# A nanobody at the strand edge of a plant glycosyltransferase

The surface covered by this nanobody centers on an exposed β-strand, whose backbone is free to pair with another chain. Beside it, helices contribute nonpolar and charged side chains, and a loop carries a glutamate. The target is a glycosyltransferase 61 catalytic domain-containing protein from flowering plants (Mesangiospermae). All structures and outcomes described here are computed predictions, not experimental findings.

Target sequence: MKNGCKLPSRWVLYHWGELRAKMGLWLRLVLQATFDGPINIEVFHGVEDEQPVCFEEAVVMRHNEGGMSRQRRMETYDLIRCKARMFCNISLDRRPEEIGMTLFMRTGARSFTNDAAVIDLFKTECDKFTHCQLFIAYSNNLTFCQQVELMSITDILVSTHGAQLTNMFLMDRNSSVMEFFPKGWLKLAGVGQYVYHWIASWSGMKHQGAYRDPNGEPCPYPEDDRR

Starting nanobody: QVQLQESGGGLVQAGGSLKLSCTASGLLSNLEQVGWFRQIARKKREFVASIISIGGSTNYLDSVKGRFIISRDDAKNTLYLQMNSLKPEDTAVYYCAASFVINVNGREKYFAYWGQGTQVTVSS

Backbone model:
């Protein structure tokens, strides 16, 4: 154990007064890889409501305060990435001669309106370089380890705004992310528009959000989000 | 894991036809790119044809275009290669291959799953 810390034995998922009994498969596998073992979600079977439960040791995490420096966040994502690759038996070495460009597509809401046109555009740009490889993948069609493998060969990740972009921290440091926002999204999303910019910053990636409506609002990034 | 199994190979006279089949152990509809490769004796394995999930677009080696037709039947979990107007130069071991991602450049190394191959021999 690093720094004398013990691995967690039980996970209590508490959100706004409710115990959650389930974790999404992707996140469960990320944590399982990171902590080298199964994730035991505790829901306190047989304990009556309002009966107190005591722990000898507990780590209580409150989201949104952090307190972690950017450097420590980057190191944490380095650890998570390394553990995911080990869990999936993915080589930690990469060929330096190829540039991987991945169009990480989705169907339905917030998808590209014309997939063929987008593919043709990025194929044209990739073909300008003799060592560029263009990949197209649909996130809902990949297992966790297939996502880890694809990200391990990706240097430029291109996608619309959405949860599939969480995969960006599985790329090597200093990889690039291009995020596309739907028309009018920046006004509707509020601070939600910055989520993947923050993940990119914390994981050591370069990020650019693209806004294609000339009549739309500018896409400001608050200066503090870059940190 | 996806396992692929080819069938339908054999001996045929020049000008004849064969239809290759490839069955998958998992759902074929979950594979973004499926295709056929062939290995001619004493040569590197070469791309023959592919079909992708996006709109069902097909791609063919120039020398087989117009003679070979790739298709997929997701209900039967089967990929097909209809080979018409066969030439002695088409003699090879034919492999079914698949991937959960599409590599637009068609590089062999980005196909993750492979069948064991089926021999096609075209006699003059």
């Amino acid at each position: 154990m690093k720094n004398g810390c013990k691995l967690p034995s039980r996970w209590v998922l508490y959100h706004w007064g409710e115990l959650r009994a389930k974790m999404g498969l992707w996140l469960r596998l990320v944590l399982q890889a990171t902590f080298d073992g199964p994730i035991n979600i505790e829901v306190f079977h047989g304990v009556e409501d309002e009966q107190p439960v005591c722990f000898e040791e507990a780590v209580v995490m409150r989201h949104n305060e952090g307190g972690m420096s950017r450097q420590r966040r980057m190191e944490t994502y380095d650890l998570i990435r390394c553990k995911a690759r080990m869990f999936c038996n993915i080589s930690l070495d990469r060929r330096p001669e190829e540039i991987g460009m991945t169009l990480f597509m989705r169907t339905g809401a917030r998808s590209f309106t014309n997939d063929a046109a987008v593919i043709d555009l990025f194929k044209t740009e990739c073909d300008k370089f003799t060592h560029c490889q263009l990949f197209i993948a649909y996130s809902n069609n990949l297992t966790f380890c297939q996502q880890v493998e694809l990200m391990s060969i990706t240097d430029i990740l291109v996608s619309t705004h959405g949860a599939q972009l969480t995969n960006m921290f599985l790329m090597d440091r200093n990889s690039s992310v291009m995020e596309f926002f739907p028309k009018g999204w920046l006004k509707l999303a509020g601070v939600g528009q910055y989520v993947y910019h923050w993940i990119a910053s914390w994981s050591g990636m370069k990020h650019q959000g693209a806004y294609r409506d000339p009549n739309g609002e500018p896409c400001p990034y608050p200066e503090d989000d870059r940190r | 894991q996806v396992q692929l199994q080819e069938s339908g190979g054999g001996l045929v006279q020049a000008g004849g036809s064969l239809k290759l089949s490839c069955t998958a152990s998992g759902l074929l509809s979950n594979l973004e790119q499926v295709g056929w490769f062939r290995q001619i004796a004493r040569k590197k394995r070469e791309f023959v044809a592919s079909i992708i999930s996006i709109g069902g677009s097909t791609n063919y080696l120039d020398s087989v275009k117009g003679r070979f037709i790739i298709s997929r039947d997701d209900a039967k979990n089967t990929l097909y290669l209809q080979m018409n107007s066969l030439k002695p130069e088409d003699t090879a071991v034919y492999y079914c291959a698949a991937s959960f991602v599409i590599n637009v450049n068609g590089r062999e190394k980005y196909f993750a799953y492979w069948g064991q191959g089926t021999q096609v021999t075209v006699s003059s």

Numbering is sequential along each chain and follows no antibody scheme. The target's strand runs from Cys132 to Tyr138, and the binder's CDR3 loop lies along it, while CDR1 and CDR2 meet its Tyr138 end. Mutations are always in the binder. Each variant is built on and compared with the template, meaning the best design so far.

## CDR3 along the exposed strand

Phe100His + Val101Asp + Val104Phe alters three nonpolar residues. Phe100 rests on the target's Leu142 and Gln146, Val101 on Ala137 and Leu150, and Val104 on Lys123, Leu134 and Ile136. The variant is predicted to destabilize the complex greatly, and no reliable binding mode emerges. Burying aspartate against nonpolar groups is a plausible cost, as is crowding at position 104, but the causes cannot be separated.

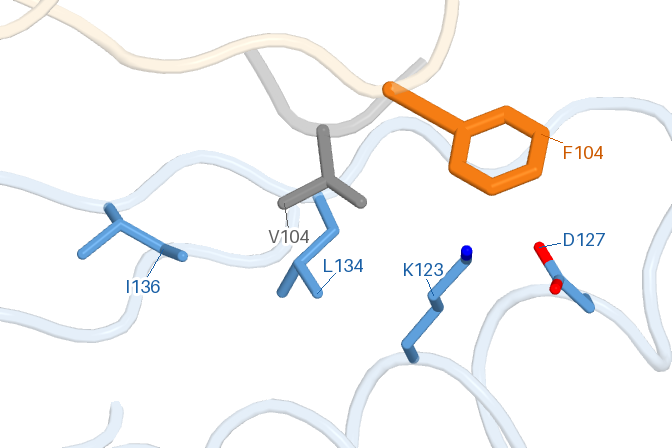
Val104Phe laid onto the template's pose, with the old side chain gray, the new one orange, and target residues Lys123, Asp127, Leu134 and Ile136 blue. In every panel, a dashed line is a polar contact in that particular model; the text counts only contacts that most of the models share.

Val101Ile + Ile102Leu adds a carbon over the target's Ala137 and Leu150 and reshapes Ile102, which touches the target's Ile136 and pairs with its backbone. A large predicted loss follows, with the nanobody's placement uncertain. Leucine lacks the β-branch that favors an extended backbone, which may weaken the pairing.

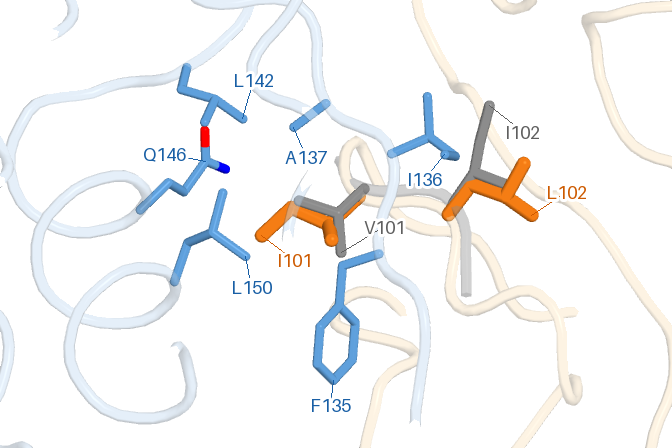
Val101Ile + Ile102Leu beside target residues Phe135, Ile136, Ala137 and Leu150.

Ile102Leu + Tyr110Asn + Tyr113Ser combines the same mutation opposite Ile136 with the replacement of two tyrosines. Tyr110 hydrogen-bonds to the target's Glu98 and lies against Gln133, Phe135 and Ile153, while Tyr113 bonds to Gln146. This set is expected to reduce affinity sharply. No dependable structure results, though the short polar replacements probably cannot cover the surface the rings did.

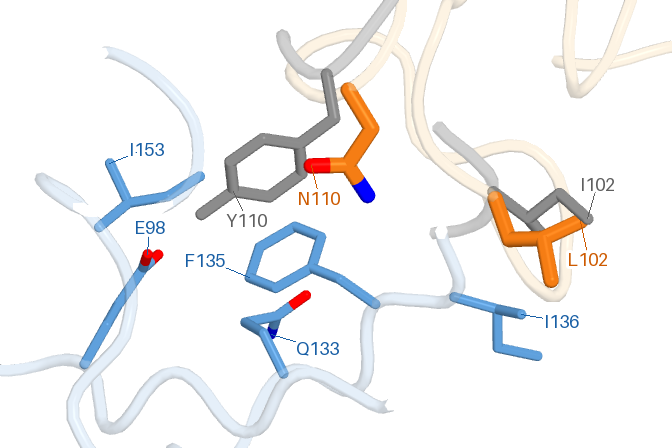
Ile102Leu + Tyr110Asn laid onto the template's pose, near target residues Glu98, Phe135, Ile136 and Ile153.

## The helical flank and the acidic loop

Phe100Leu + Lys109Arg replaces the ring on the target's Leu142 and Gln146, along with the lysine that forms a salt bridge to Glu98. The pair is predicted to stabilize the complex and becomes the template. Leu100 stays on Leu142, which the binder's Val101 now also reaches, while Arg109 only grazes the target's Pro96 and Glu98. The smaller residue at 100 may let its neighbor settle closer, and the lysine's salt bridge appears dispensable.

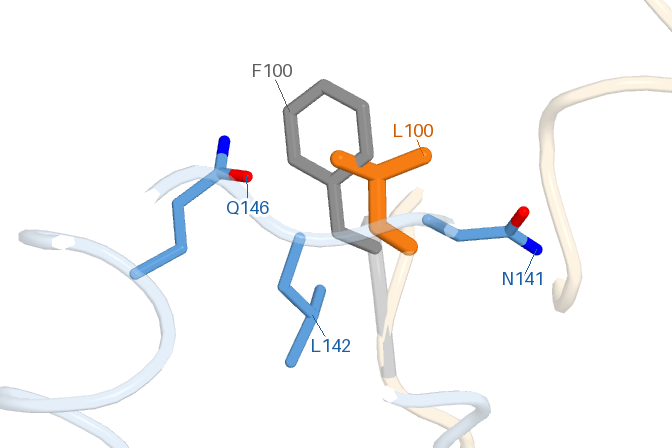
Phe100Leu with target residues Asn141, Leu142 and Gln146.

In Glu32Trp + Tyr110Gly, the CDR1 glutamate being replaced touches the target's Tyr138 and hydrogen-bonds to Asn141, and the tyrosine spans Glu98, Phe135 and Ile153. The result is a large predicted loss, without a well-defined complex. Glycine would leave the nonpolar patch uncovered and loosen the loop, although the bulky tryptophan may contribute too.

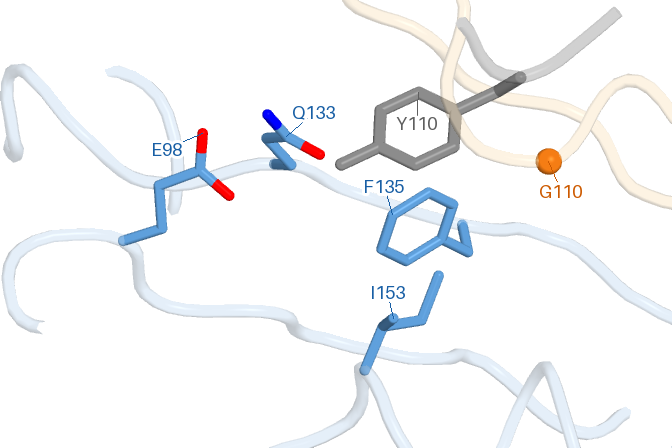
Tyr110Gly with target residues Glu98, Gln133, Phe135 and Ile153.

Ile102Trp + Arg107Leu + Tyr110Gln changes the residue paired with the target's Ile136, an arginine salt-bridged to Glu98, and the tyrosine on Phe135 and Ile153. Together they are predicted to destabilize the complex severely. The new contacts cannot be assigned, but losing both a complementary charge and an aromatic ring is a likely burden.

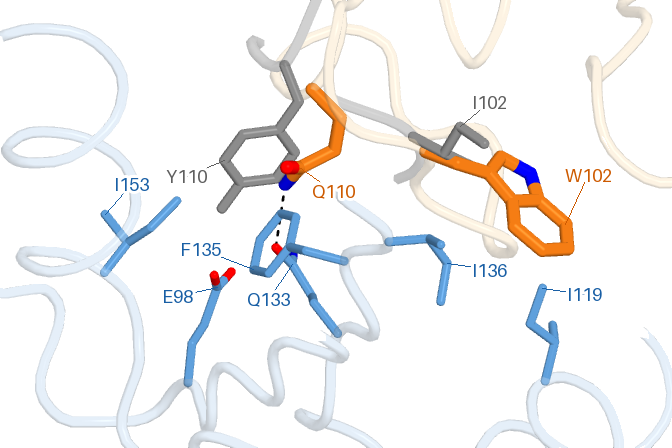
Ile102Trp + Tyr110Gln near target residues Glu98, Phe135, Ile136 and Ile153.

## The two sides of the strand

Asn105Asp + Arg109Gln makes CDR3 more negative. Asn105 touches the target's Gln133 and bonds to the Leu134 backbone, whereas Arg109 merely brushes Pro96 and Glu98. Predicted affinity is essentially unchanged, and the template stays. Asp105 forms a salt bridge with the target's Lys123 and a hydrogen bond to Gln133, but repulsion from nearby Asp127 may cancel the benefit. Gln109 remains peripheral.

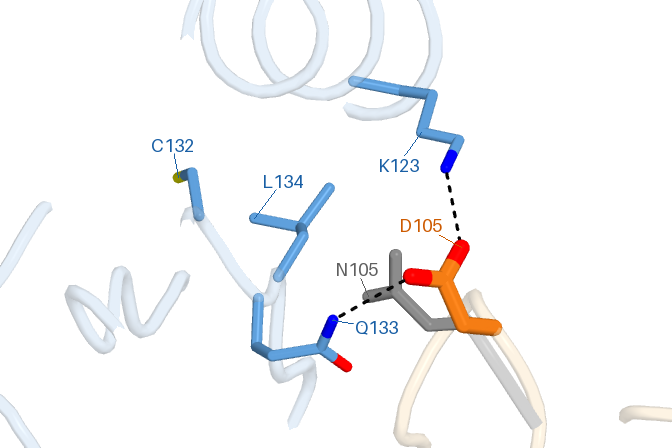
Asn105Asp with target residues Lys123, Cys132, Gln133 and Leu134.

Leu100Met + Tyr113Asp exchanges the leucine on the target's Leu142 and a tyrosine that, in this template, only skims Gln146. The variant is expected to reduce affinity greatly and has no trustworthy docking geometry. Such light contacts do not explain the loss; Tyr113 may help support the binder's own loop.

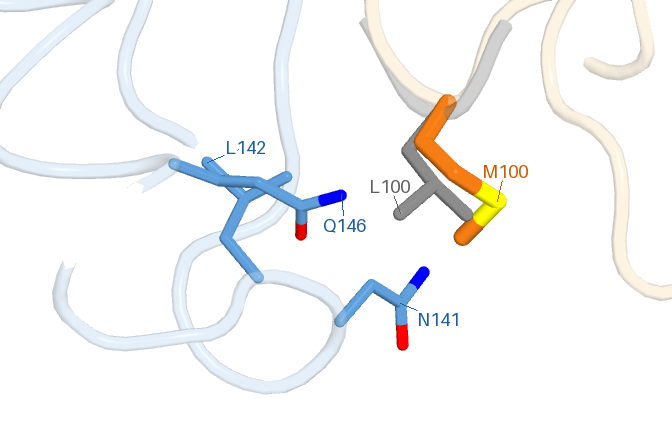
Leu100Met with target residues Asn141, Leu142 and Gln146.

Val101Leu + Val104Tyr enlarges the valine among the target's Phe135, Ala137, Leu142 and Leu150 and the valine against Lys123, Leu134 and Ile136. The predicted loss is large, and the binding mode is unresolved. Both variants with a ring at 104 fare badly, which suggests limited room there, although neither isolates that mutation.

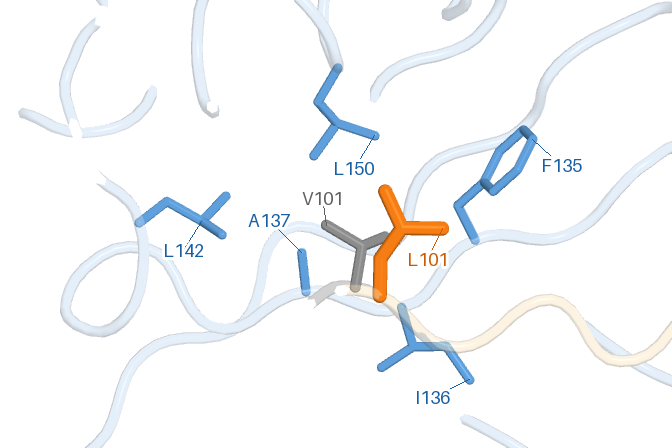
Val101Leu among target residues Phe135, Ala137, Leu142 and Leu150.

Val101Ile + Arg109Leu + Tyr110Phe extends the same valine at 101, replaces the arginine near the target's Pro96, and removes the hydroxyl that bonds to Glu98. Predicted stability is about level, so the template is retained. Ile101 touches the target's Ala137, Leu142 and Leu150, Leu109 reaches Phe135 and Ile153, and Phe110 meets Phe135, Glu149, Leu150 and Ile153. Added nonpolar contact may offset the missing hydrogen bond. The tolerance of Ile101 also points toward Ile102Leu as the earlier liability in Val101Ile + Ile102Leu, though the backgrounds differ.

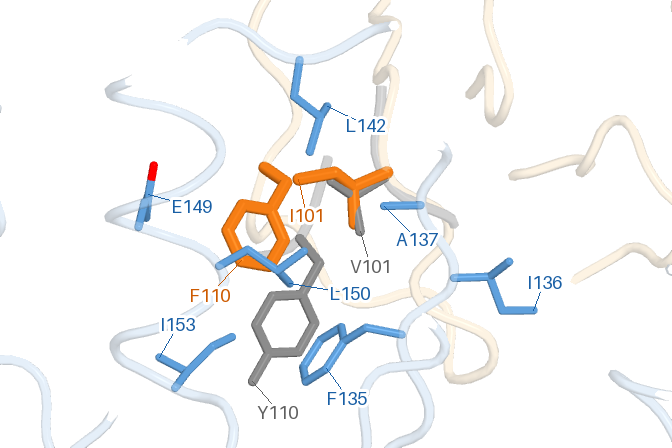
Val101Ile + Tyr110Phe with target residues Phe135, Ala137, Glu149, Leu150 and Ile153.

Val101Tyr + Val104Thr + Asn105Arg changes the valine over the target's Ala137, the valine paired with Leu134, and the asparagine beside Gln133. This combination is expected to enhance affinity, and all three mutations enter the template. Tyr101 lies on the target's Phe135, Ala137 and Leu150. Thr104 keeps the backbone pairing and adds a side-chain hydrogen bond to the Leu134 backbone, while Arg105 bonds to the backbones of Phe129 and Cys132. Threonine offers a hydroxyl within valine's shape, and arginine can reach distant carbonyls, so the benefit may be shared with the new ring.

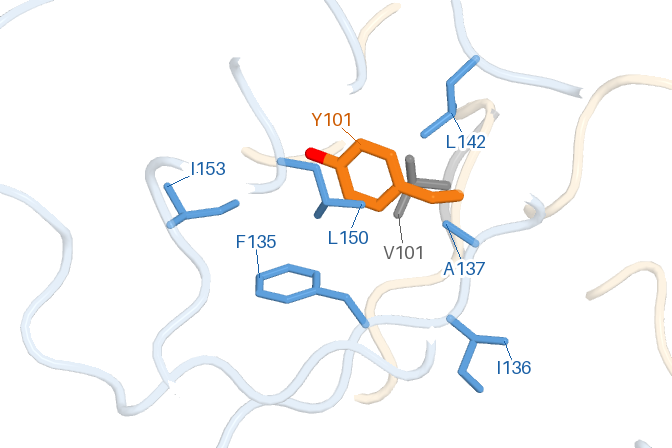
Val101Tyr with target residues Phe135, Ala137, Leu142, Leu150 and Ile153.

## Around the target's Ile136 and Tyr138

Ile54Arg + Leu100Pro replaces a CDR2 residue touching the target's Ile119 and Tyr138, and a leucine that now sits against Gln146. A predicted gain makes this the template. Arg54 stays on Tyr138, and Pro100 contacts both Leu142 and Gln146. Nearby, the binder's Tyr101 gains a hydrogen bond to the target's Glu149, and Thr104 reaches Ile136. Proline may hold CDR3 in a favorable shape, but its effect cannot be separated from that of the arginine.

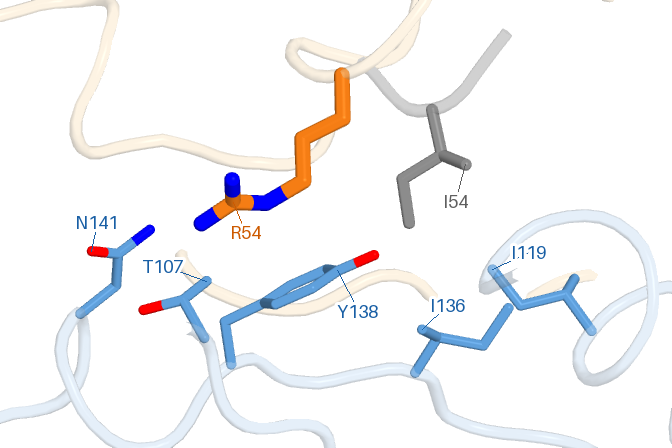
Ile54Arg with target residues Thr107, Ile119, Ile136, Tyr138 and Asn141.

Ile102Phe + Arg107Gln puts a ring opposite the target's Ile136 and neutralizes the salt-bridge partner of Glu98. These mutations are predicted to destabilize the complex. Phe102 preserves the backbone pairing, but Gln107 bonds to the target's Gln133 instead of Glu98. Although the binder's Asn103 gains hydrogen bonds, Glu32 loses its bond to Asn141 and Tyr101 its bond to Glu149. The missing charge pair and a small shift of the binder may both matter.

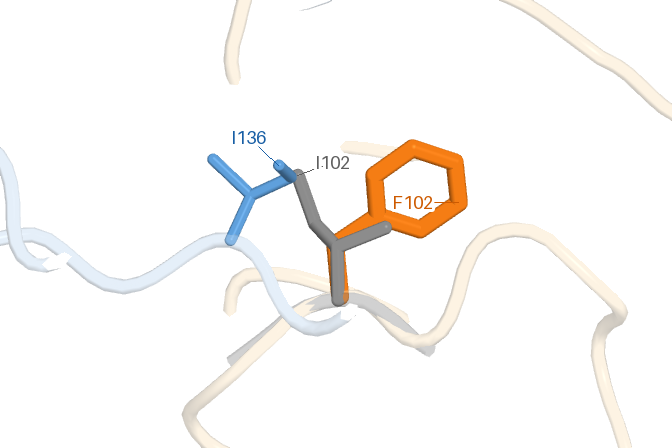
Ile102Phe against target residue Ile136.

Glu32Arg + Arg107Leu reverses the charge beside the target's Tyr138 and Asn141 and places a nonpolar residue at Glu98. The outcome is a predicted loss. Arg32 reproduces the glutamate's contacts, but the binder's Arg54 leaves Tyr138, perhaps through repulsion between the arginines. Leu107 still touches Glu98 but cannot complement its charge.

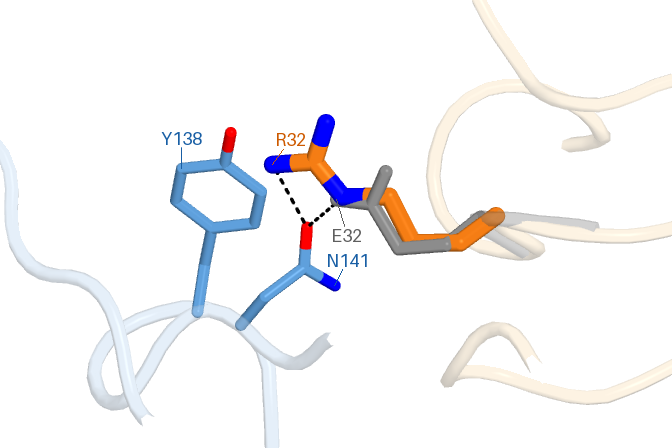
Glu32Arg with target residues Tyr138 and Asn141.

## The patch around the target's Phe135

Tyr101Asn + Tyr110Trp shrinks one ring-bearing residue on the target's Phe135 and enlarges the other; their hydroxyls bond to Glu149 and Glu98, respectively. The variant is expected to reduce affinity steeply, and its position on the target is ill-defined. Asparagine is probably too polar for the surface at 101, and tryptophan may be too large at 110.

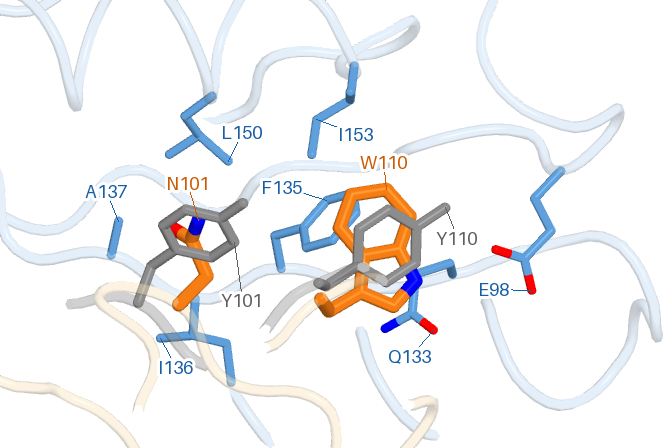
Tyr101Asn + Tyr110Trp laid onto the template's pose, near target residues Glu98, Phe135, Ala137, Leu150 and Ile153.

Arg107Ser + Tyr110Leu replaces both polar partners of the target's Glu98, one of which also covers Gln133, Phe135 and Ile153. It is predicted to destabilize the complex greatly. Ser107 makes no lasting contact, and Leu110 retains only Phe135 and Ile153. The binder's Tyr101 also parts from Glu149, and Thr104 from Ile136, suggesting that changes at this end of CDR3 unsettle the rest.

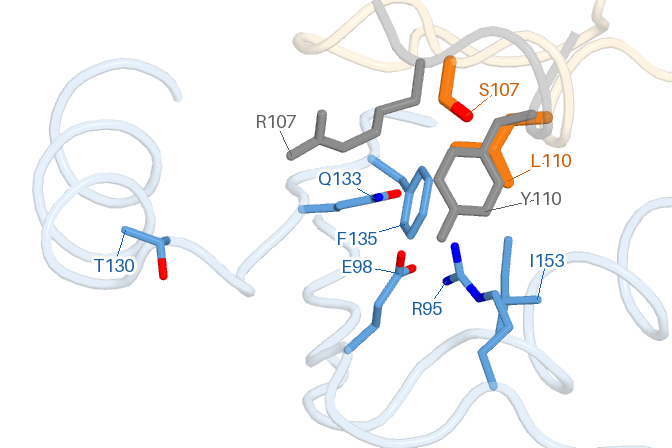
Arg107Ser + Tyr110Leu with target residues Glu98, Gln133, Phe135 and Ile153.

Tyr101Trp + Asn103Met + Arg109Ile changes the tyrosine bonded to the target's Glu149, an asparagine on Phe135, and an arginine at the fringe of Arg95 and Pro96. A predicted loss leaves the template in place. Trp101 covers the same patch and reaches Gln146 but lacks the Glu149 hydrogen bond. Met103 stays on Phe135, and Ile109 hardly engages. The binder's Arg105 also loses Cys132 and Gln133, so added bulk seems a poor exchange for well-placed polar contacts.

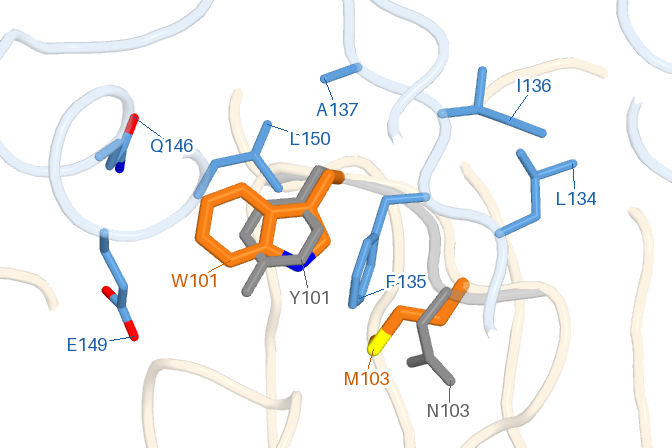
Tyr101Trp + Asn103Met with target residues Phe135, Ala137, Gln146, Glu149 and Leu150.

## The whole interface

The best design is the template established by Ile54Arg + Leu100Pro. Relative to the start it carries Ile54Arg + Phe100Pro + Val101Tyr + Val104Thr + Asn105Arg + Lys109Arg, a large predicted gain with a confidently modelled interface.

Final nanobody: QVQLQESGGGLVQAGGSLKLSCTASGLLSNLEQVGWFRQIARKKREFVASIISRGGSTNYLDSVKGRFIISRDDAKNTLYLQMNSLKPEDTAVYYCAASPYINTRGRERYFAYWGQGTQVTVSS

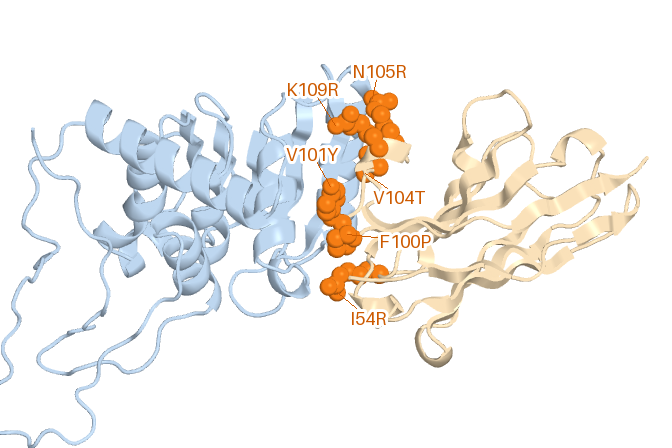
The final complex, with the target pale blue, the binder pale orange, and side chains that differ from the start as orange spheres.

The predictions favor a CDR3 that pairs with the target's Ile136 and Leu134 through compact, β-branched residues: isoleucine at 102 and threonine or valine at 104. They favor tyrosines at 101 and 110, whose rings cover the target's Phe135, Leu150 and Ile153 while their hydroxyls reach Glu149 and Glu98. Phenylalanine at 110 is tolerated in one combination.

At the edges, the favored binder uses Arg107 to pair with the target's Glu98, and Arg105 to bond to exposed backbone and, in the final model, form a salt bridge with Asp127. Pro100 fits against the target's Leu142 and Gln146, and Glu32 and Arg54 meet Tyr138. Position 109 appears permissive.

Because the mutations come in groups, the warnings are inferences. The predictions disfavor small polar residues at 101, replacement of Ile102, rings at 104, loss of the positive charge at 107, departure from a single aromatic ring at 110, and small polar substitutes for Tyr113.